A phenylalanine in a loop between two strands is the most distinctive residue of this site on the target, a PilZ domain-containing protein. Its ring offers a nonpolar surface for a binder to cover, here a minibinder of 63 residues.

Target sequence: MRMSCRAPCACLELDYVRDTLFGPVAQHAECQVQIAALSLQGRPALRLHIEPPLPGKVDRAHSVSFIWEGRSYRGVVRDHVKCGDGGLNLLLELQ

Starting binder: DDEREFKRKLKELAEDAVEHFEQQGGSGRRIEIFKRLLEKLKSSKADDYFYRYFIRFFKEIFD

In silico complex, binder last:
Amino acid sequence: MRMSCRAPCACLELDYVRDTLFGPVAQHAECQVQIAALSLQGRPALRLHIEPPLPGKVDRAHSVSFIWEGRSYRGVVRDHVKCGDGGLNLLLELQ
Amino acid sequence: DDEREFKRKLKELAEDAVEHFEQQGGSGRRIEIFKRLLEKLKSSKADDYFYRYFIRFFKEIFD
């Protein structure tokens, strides 16, 4: 096991929306995430690494909202990648 | 196989329908019955005759 300086985990209350054949479905869940800020083609973006256990059907989310460090964030999911540890990386383009 | 994938997709579709309907303020006896049938479908105790019944009921409720 390696000691490292990683982005701190945060317990977030995620609000996410799945687009379905019947219309949007909003979901809310608590999860542990690591957040990294980045730029996506000059636009502000976040990568969320969601630790297992994953919120239900979060891999089908189209959009995500949450409050982090007193600020409200809303993003569109541009990509998602399942991780070997059972986690999920979401690439959010911030709105 | 194709039958296994169909059953998986049917369960996902049914779950999506219930979740969407309830978030639109929908309620009622038919939805509660449907949810119980869906739980049986998910339990792996459903036979092929149950699947046919479930599909018909699904269409009646959600078009």
């Amino acid at each position: 096991m390696r000691m490292s300086c990683r982005a701190p985990c945060a317990c977030l209350e995620l609000d996410y929306v799945r687009d379905t054949l019947f219309g949007p479905v909003a979901q809310h869940a608590e999860c542990q995430v690591q957040i990294a800020a980045l730029s996506l083609q000059g636009r502000p973006a976040l990568r969320l690494h969601i630790e297992p256990p994953l919120p239900g059907k979060v891999d089908r989310a189209h959009s995500v909202s949450f409050i982090w460090e007193g600020r409200s964030y809303r993003g569109v999911v541009r990509d998602h990648v399942k991780c070997g540890d059972g986690g999920l990386n979401l690439l959010l383009e911030l709105q | 196989d194709d039958e296994r994938e169909f059953k998986r997709k049917l369960k996902e579709l049914a779950e999506d329908a219930v979740e969407h309907f309830e978030q639109q303020g929908g309620s009622g006896r038919r939805i509660e019955i449907f949810k119980r049938l869906l739980e049986k479908l998910k339990s792996s105790k459903a036979d092929d005759y149950f699947y046919r019944y479930f599909i018909r009921f699904f269409k009646e409720i959600f078009d």

That phenylalanine is target F22. In the starting model, the binder's first helix lies along target residues T20 to A26, and its acidic side chains reach target R18, K57 and R60. Every structure and binding outcome described here is computed, and none is measured. Each trial mutates the parent, the best binder so far.

## Trial 1: positions 15 and 58

E15Q neutralizes a first-helix glutamate that pairs with target K57, and F58A removes a third-helix ring that rests on target F22. The variant is predicted to bind worse, so the parent stays. Q15 only grazes target K57, and A58 makes no steady contact. Binder D16 takes over target K57 from E19, and binder F21 and F62 meet target F22, apparently without making up the loss.

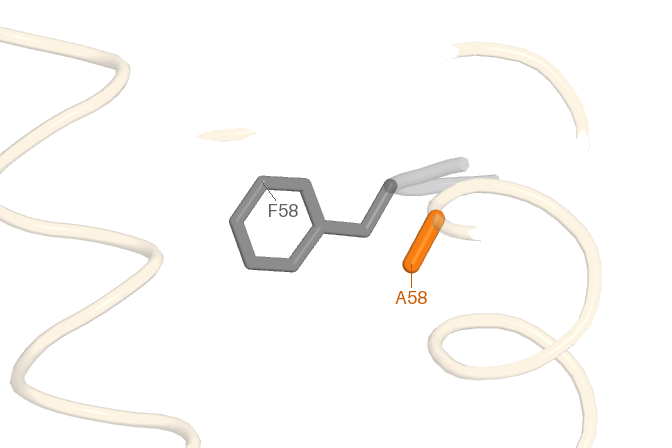
F58A with the old binder laid onto the new pose, old side chain gray and new orange; target residues, blue in these close-ups, are too distant to appear. Dashes in these pictures mark polar contacts in a single prediction; only those that persist from model to model count as bonds in the text.

## Trial 2: positions 15 and 19

E15Q returns with E19Q. Both glutamates pair with target K57, and E19 also pairs with target R18 and touches target V25. Predicted binding is far worse, and the pair is dropped. No reliable pose emerges. Glutamine keeps the size but not the charge, so weaker attraction to this basic patch may be responsible.

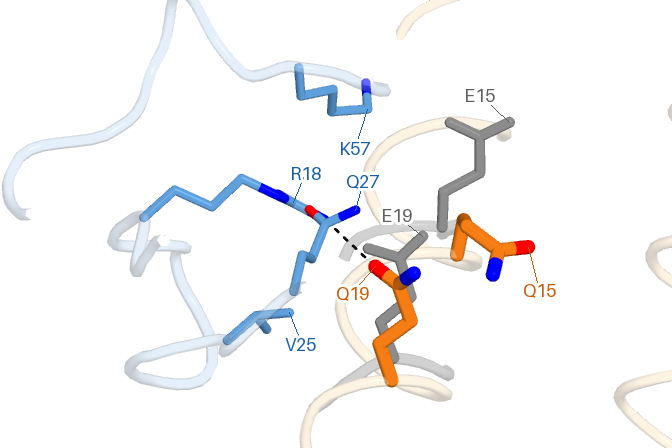
E19Q and E15Q with target R18, V25, Q27 and K57.

## Trial 3: positions 13 and 23

L13Q changes a leucine lying against target L21 and F22. Q23I changes a glutamine that touches target V25 and A26 and hydrogen-bonds to the A26 backbone. This variant is predicted to bind far worse and is set aside. Its placement is uncertain. Isoleucine's side chain cannot hydrogen-bond and glutamine is a poorer nonpolar partner than leucine, so either could contribute.

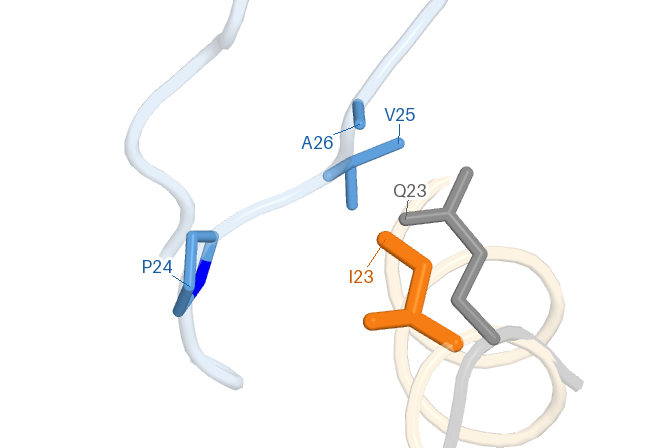
Q23I overlaid on the parent's pose, with target P24, V25 and A26.

## Trial 4: positions 11, 13 and 20

K11I, L13T and H20Y all fall in the first helix. K11 has no steady contact, and L13 touches target L21 and F22. H20 lies against target F22 and G23 and hydrogen-bonds to the backbone of target F22 and P24.

The trio is predicted to bind better and becomes the parent. I11 stays off the interface, T13 keeps only target F22, and Y20 packs along target F22, G23, P24 and V25 without the histidine's hydrogen bonds. A larger ring plausibly covers this turn more fully, though its share of the gain is not isolated.

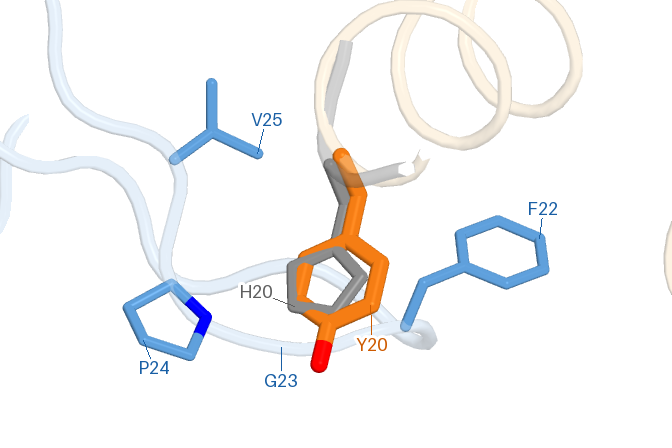
H20Y with target F22, G23, P24 and V25.

## Trial 5: positions 16 and 20

D16W replaces an aspartate that pairs with target R18 and R60 and touches target T20 and F22. Y20W enlarges the ring on the turn. The prediction is far worse binding, and neither is kept. The model finds no dependable pose, perhaps because the tryptophans crowd the loop while a useful charge disappears.

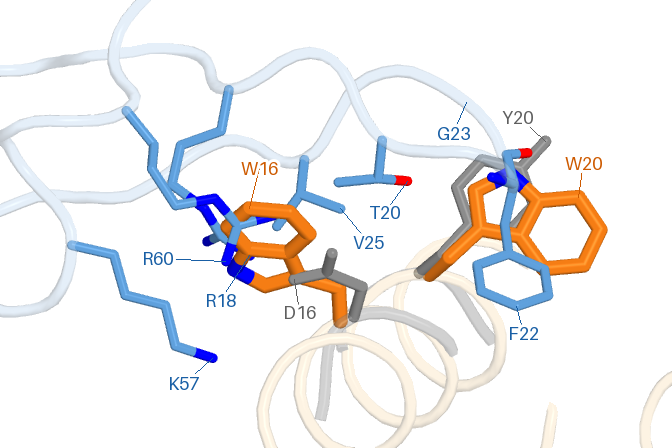
D16W and Y20W overlaid on the parent's pose, with target residues including R18, F22 and R60.

## Trial 6: positions 1 and 19

D1N alters the binder's first residue, which has no steady contact. E19L replaces the glutamate that pairs with target R18 and K57 and touches target V25. Together they are predicted to bind better, and both are carried forward.

L19 packs against target V25 and Q27, while N1 remains off the interface. Binder E12 now touches target K57, and the salt bridges from binder E15 to target K57 and binder D16 to target R60 lapse. Nonpolar packing on the strand may be worth more than a charge at position 19.

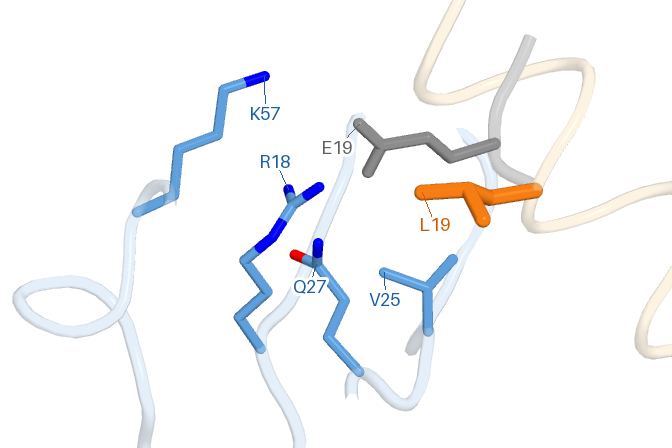
E19L with target R18, V25, Q27 and K57.

## Trial 7: positions 20 and 23

Y20R replaces the ring covering target F22 to V25, and Q23N shortens the glutamine bonded to the target A26 backbone. Binding is predicted to be far worse, leaving the parent in place. No convincing pose forms. Arginine may fit the nonpolar turn poorly, and asparagine may fall short of the backbone.

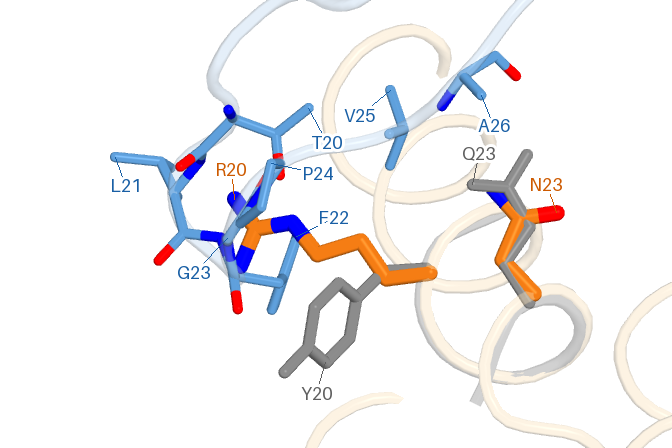
Y20R and Q23N overlaid on the parent's pose, with target T20 to A26.

## Trial 8: positions 12, 20 and 23

E12R reverses a charge that touches target K57 and pairs with target R60. Y20V shrinks the residue on the turn, and Q23D changes the partner of target A26. The set is predicted to bind far worse and is discarded. With no trustworthy pose, charge repulsion, lost packing and a lost hydrogen bond all remain candidates.

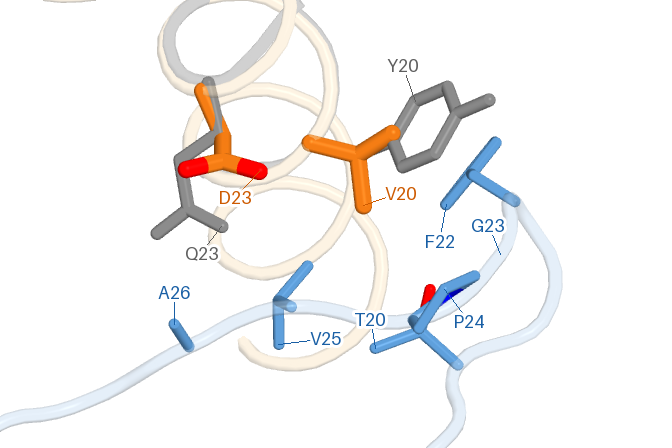
Y20V and Q23D overlaid on the parent's pose, with target T20 and F22 to A26.

## Trial 9: positions 12 and 63

E12D shortens the acid beside target K57 and R60, and D63Q neutralizes the last side chain, which has no steady contact. Predicted binding is about the same, so the parent is retained. D12 pairs with target K57 and R60 and makes a backbone hydrogen bond with that lysine. Q63 stays off the interface, and binder Y20 gains a hydrogen bond to the target F22 backbone. Either acid seems to serve at position 12.

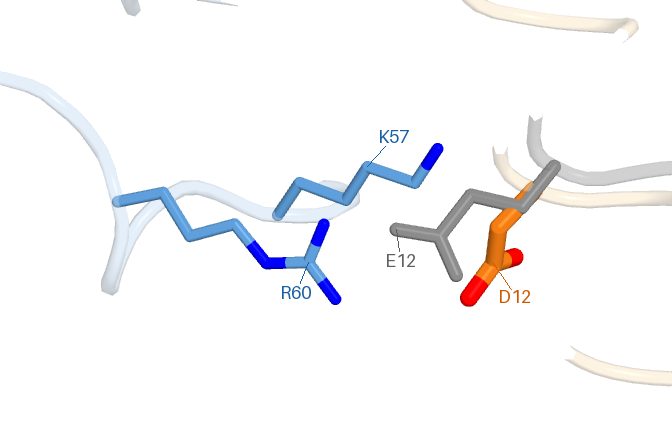
E12D with target K57 and R60.

## Trial 10: positions 12 and 20

E12K puts a positive charge where glutamate pairs with target R60, and Y20E swaps the ring on the turn for an acid. The pair is rejected, as it is predicted to bind far worse. Its pose is unresolved. Lysine probably repels the basic patch, and glutamate offers the turn little nonpolar surface.

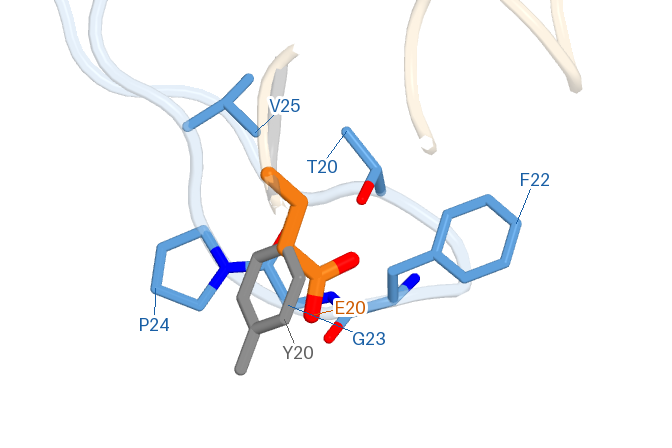
Y20E overlaid on the parent's pose, with target T20 and F22 to V25.

## Trial 11: positions 17, 20 and 58

A17L, Y20F and F58Y each change a residue touching target F22, with Y20 also covering the rest of the turn. The result is predicted to bind far worse and is not kept. The binder cannot be placed with confidence. Leucine may overfill the space alanine occupies, although moving a hydroxyl from one ring to the other could also matter.

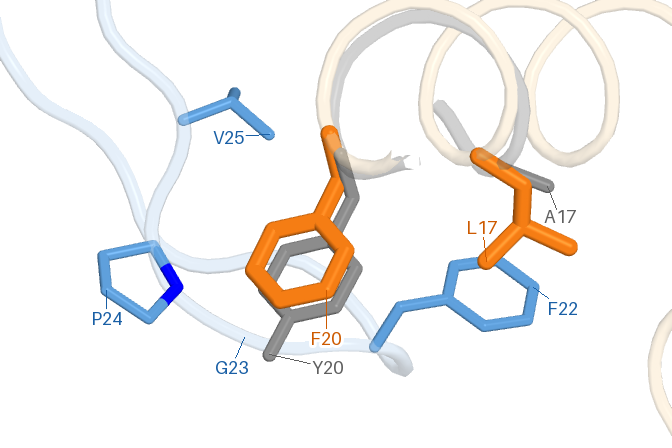
Y20F and A17L overlaid on the parent's pose, with target F22 to V25.

## Trial 12: positions 16 and 20

D16Y replaces the aspartate now paired with target R18 and K57 and touching target T20 and F22. Y20W enlarges the ring on the turn. Far worse binding is predicted, and the parent stands. No firm pose appears, possibly from crowding and lost charge. Since this trial and trial 5 both remove D16, tryptophan at position 20 cannot be judged alone.

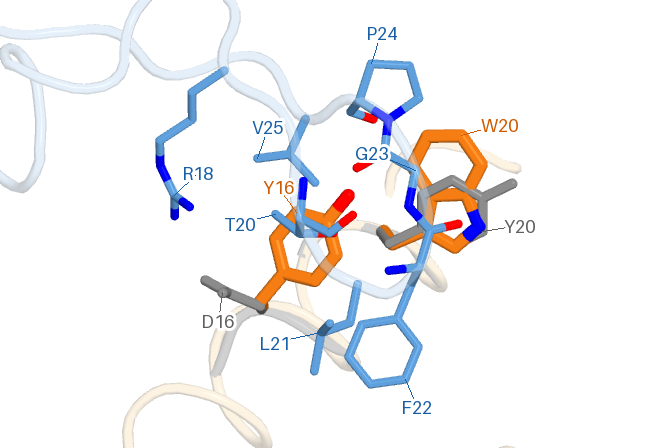
D16Y and Y20W overlaid on the parent's pose, with target R18 and T20 to V25.

## Trial 13: positions 12, 16 and 20

E12Q and D16Q neutralize the acids facing target R18, K57 and R60, while Y20L replaces the ring on the turn. This combination is predicted to bind far worse and goes no further. It has no credible pose, perhaps because charge pairing and flat aromatic packing vanish together.

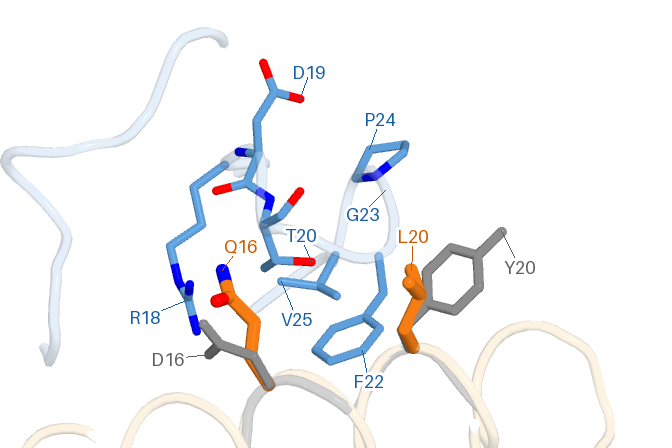
D16Q and Y20L overlaid on the parent's pose, with target residues including R18, T20 and F22 to V25.

## Trial 14: positions 8, 13 and 35

T13I changes the threonine touching target F22. R8E and K35E reverse charges in the first and second helices, neither in steady contact with the target. The variant is predicted to bind worse and is dropped. I13 and binder F62 each touch target L21 and F22, and binder F21 meets target F22. These added contacts do not explain the decline; the charge reversals might disturb the binder itself.

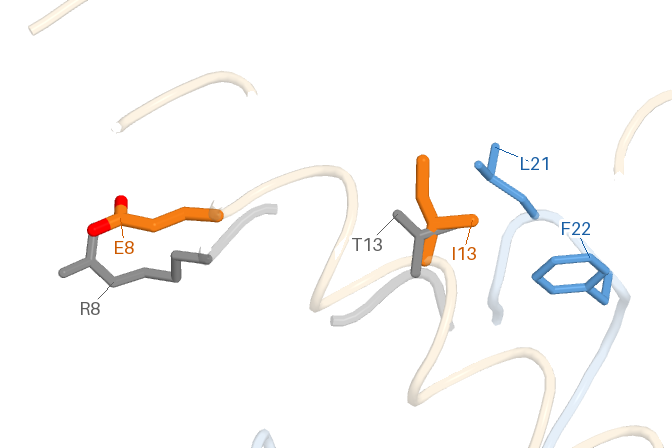
T13I and R8E with target L21 and F22.

## Trial 15: positions 12, 17 and 23

E12V removes the acid paired with target R60, A17L enlarges a residue against target F22, and Q23P replaces the glutamine bonded to target A26. Predicted binding falls far below the parent's, and none is adopted. The pose is indeterminate. Proline tends to disrupt helices, which may compound the lost polar contacts and possible crowding.

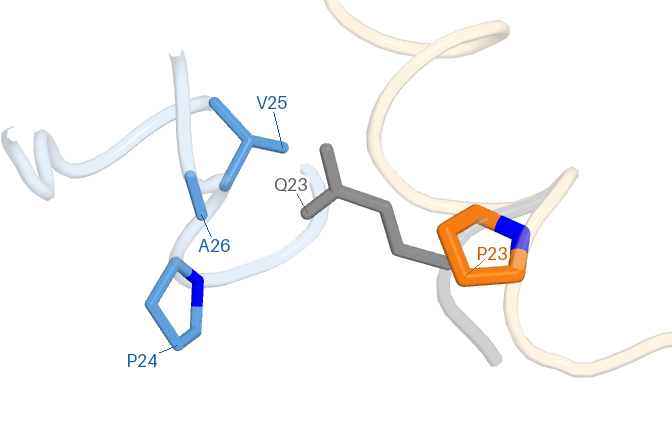
Q23P overlaid on the parent's pose, with target P24, V25 and A26.

## Trial 16: positions 26 and 63

G26A changes the loop after the first helix, and D63Q changes the binder's tail. Neither old residue has a steady target contact. This design is predicted to bind better and becomes the parent. The new residues also stay off the interface, but binder F21 now packs on target F22. Alanine may stiffen the loop. D63Q brought no evident gain in trial 9, which points tentatively to G26A.

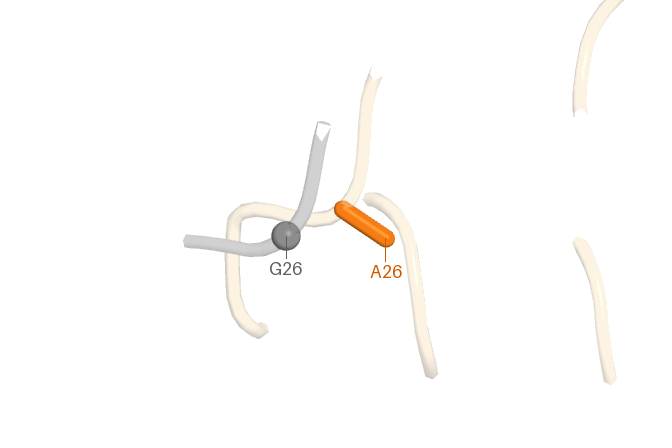
G26A, with no target residue near enough to draw.

## Trial 17: positions 14, 30 and 40

A14V lies in the first helix, and R30K and K40R in the second. None of these positions steadily touches the target. The variant is predicted to bind far worse, and the parent remains. The new residues make no steady contacts either, so the interface offers no explanation. Valine, bulkier and less suited to helices than alanine, might strain the fold.

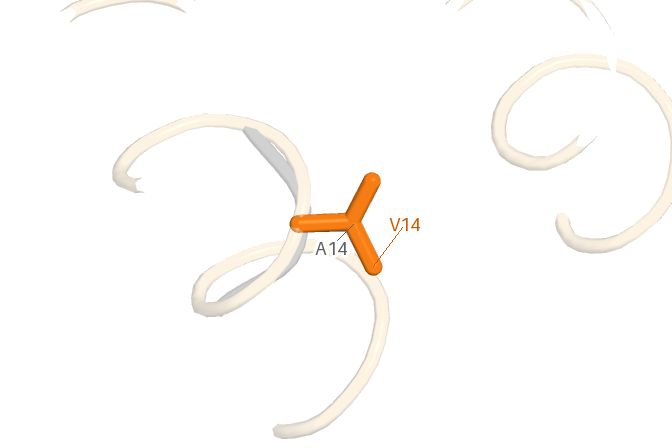
A14V, with no target residue near enough to draw.

## Trial 18: positions 12 and 20

E12Q neutralizes the acid that touches target K57 and pairs with target R60. Y20F removes the hydroxyl from a residue that covers the turn and hydrogen-bonds to the target F22 backbone. The pair is predicted to bind worse and is not retained. F20 preserves the packing and Q12 still touches target K57, but the hydrogen bond and salt bridge are gone. Either loss could explain the decline.

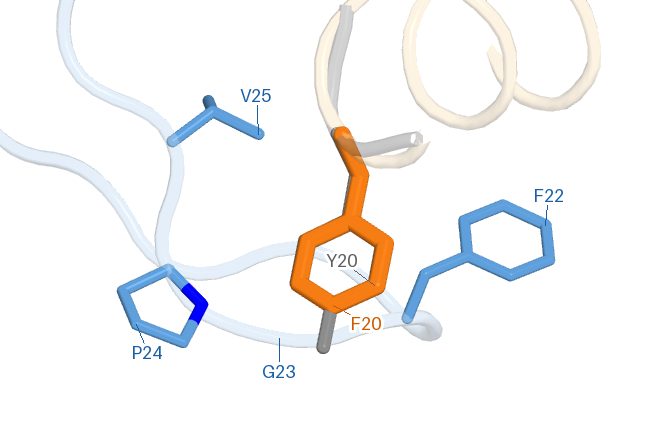
Y20F with target F22, G23, P24 and V25.

## Trial 19: positions 16, 19 and 21

D16A trims the acid that pairs with target R18 and touches target T20 and F22. L19A trims the leucine on target V25 and Q27, and F21H makes a ring against target F22 more polar. The prediction is far worse binding, so the parent is kept. No reliable pose remains, probably because charge and packing weaken at once.

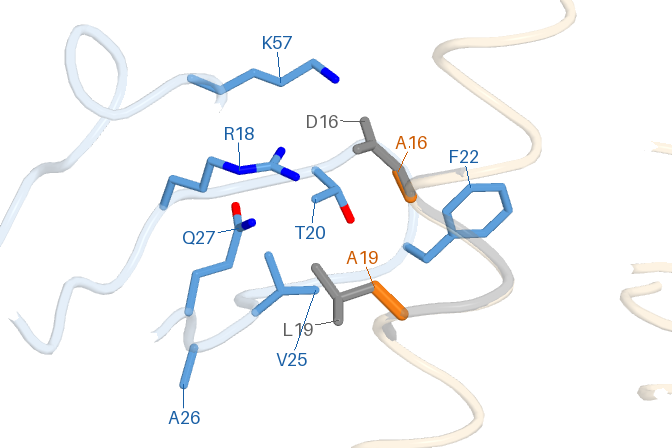
D16A and L19A overlaid on the parent's pose, with target residues including R18, F22, V25 and Q27.

## What this target wants

The best design comes from trial 16 and carries D1N, K11I, L13T, E19L, H20Y, G26A and D63Q. It is predicted to bind far better than the starting binder, with a confidently modelled interface.

Final binder: NDEREFKRKLIETAEDAVLYFEQQGASGRRIEIFKRLLEKLKSSKADDYFYRYFIRFFKEIFQ

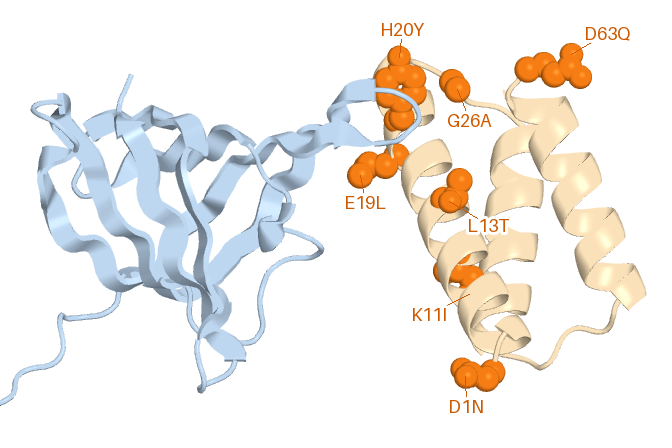
The final complex, target pale blue and binder pale orange, with side chains that differ from the start as orange spheres.

The predictions favor enclosing target F22 with binder T13, D16, A17, Y20, F21 and F58, keeping position 17 small and positions 21 and 58 aromatic. At position 20 they favor tyrosine, which covers the turn and can hydrogen-bond to its backbone. Along the target strand, they favor leucine at binder position 19 against V25 and Q27, and glutamine at binder position 23 to reach the A26 backbone.

For the basic patch they favor acids: binder E12 (or aspartate) for target R60, E15 for target K57, and D16 for target R18.

They disfavor positive charge at binder position 12, bulk or lost charge at 16, and replacing Y20 or Q23. Changes away from the interface also deserve care, as they accompany both gains and losses. Every trial combines mutations, so these preferences are inferred from patterns across variants.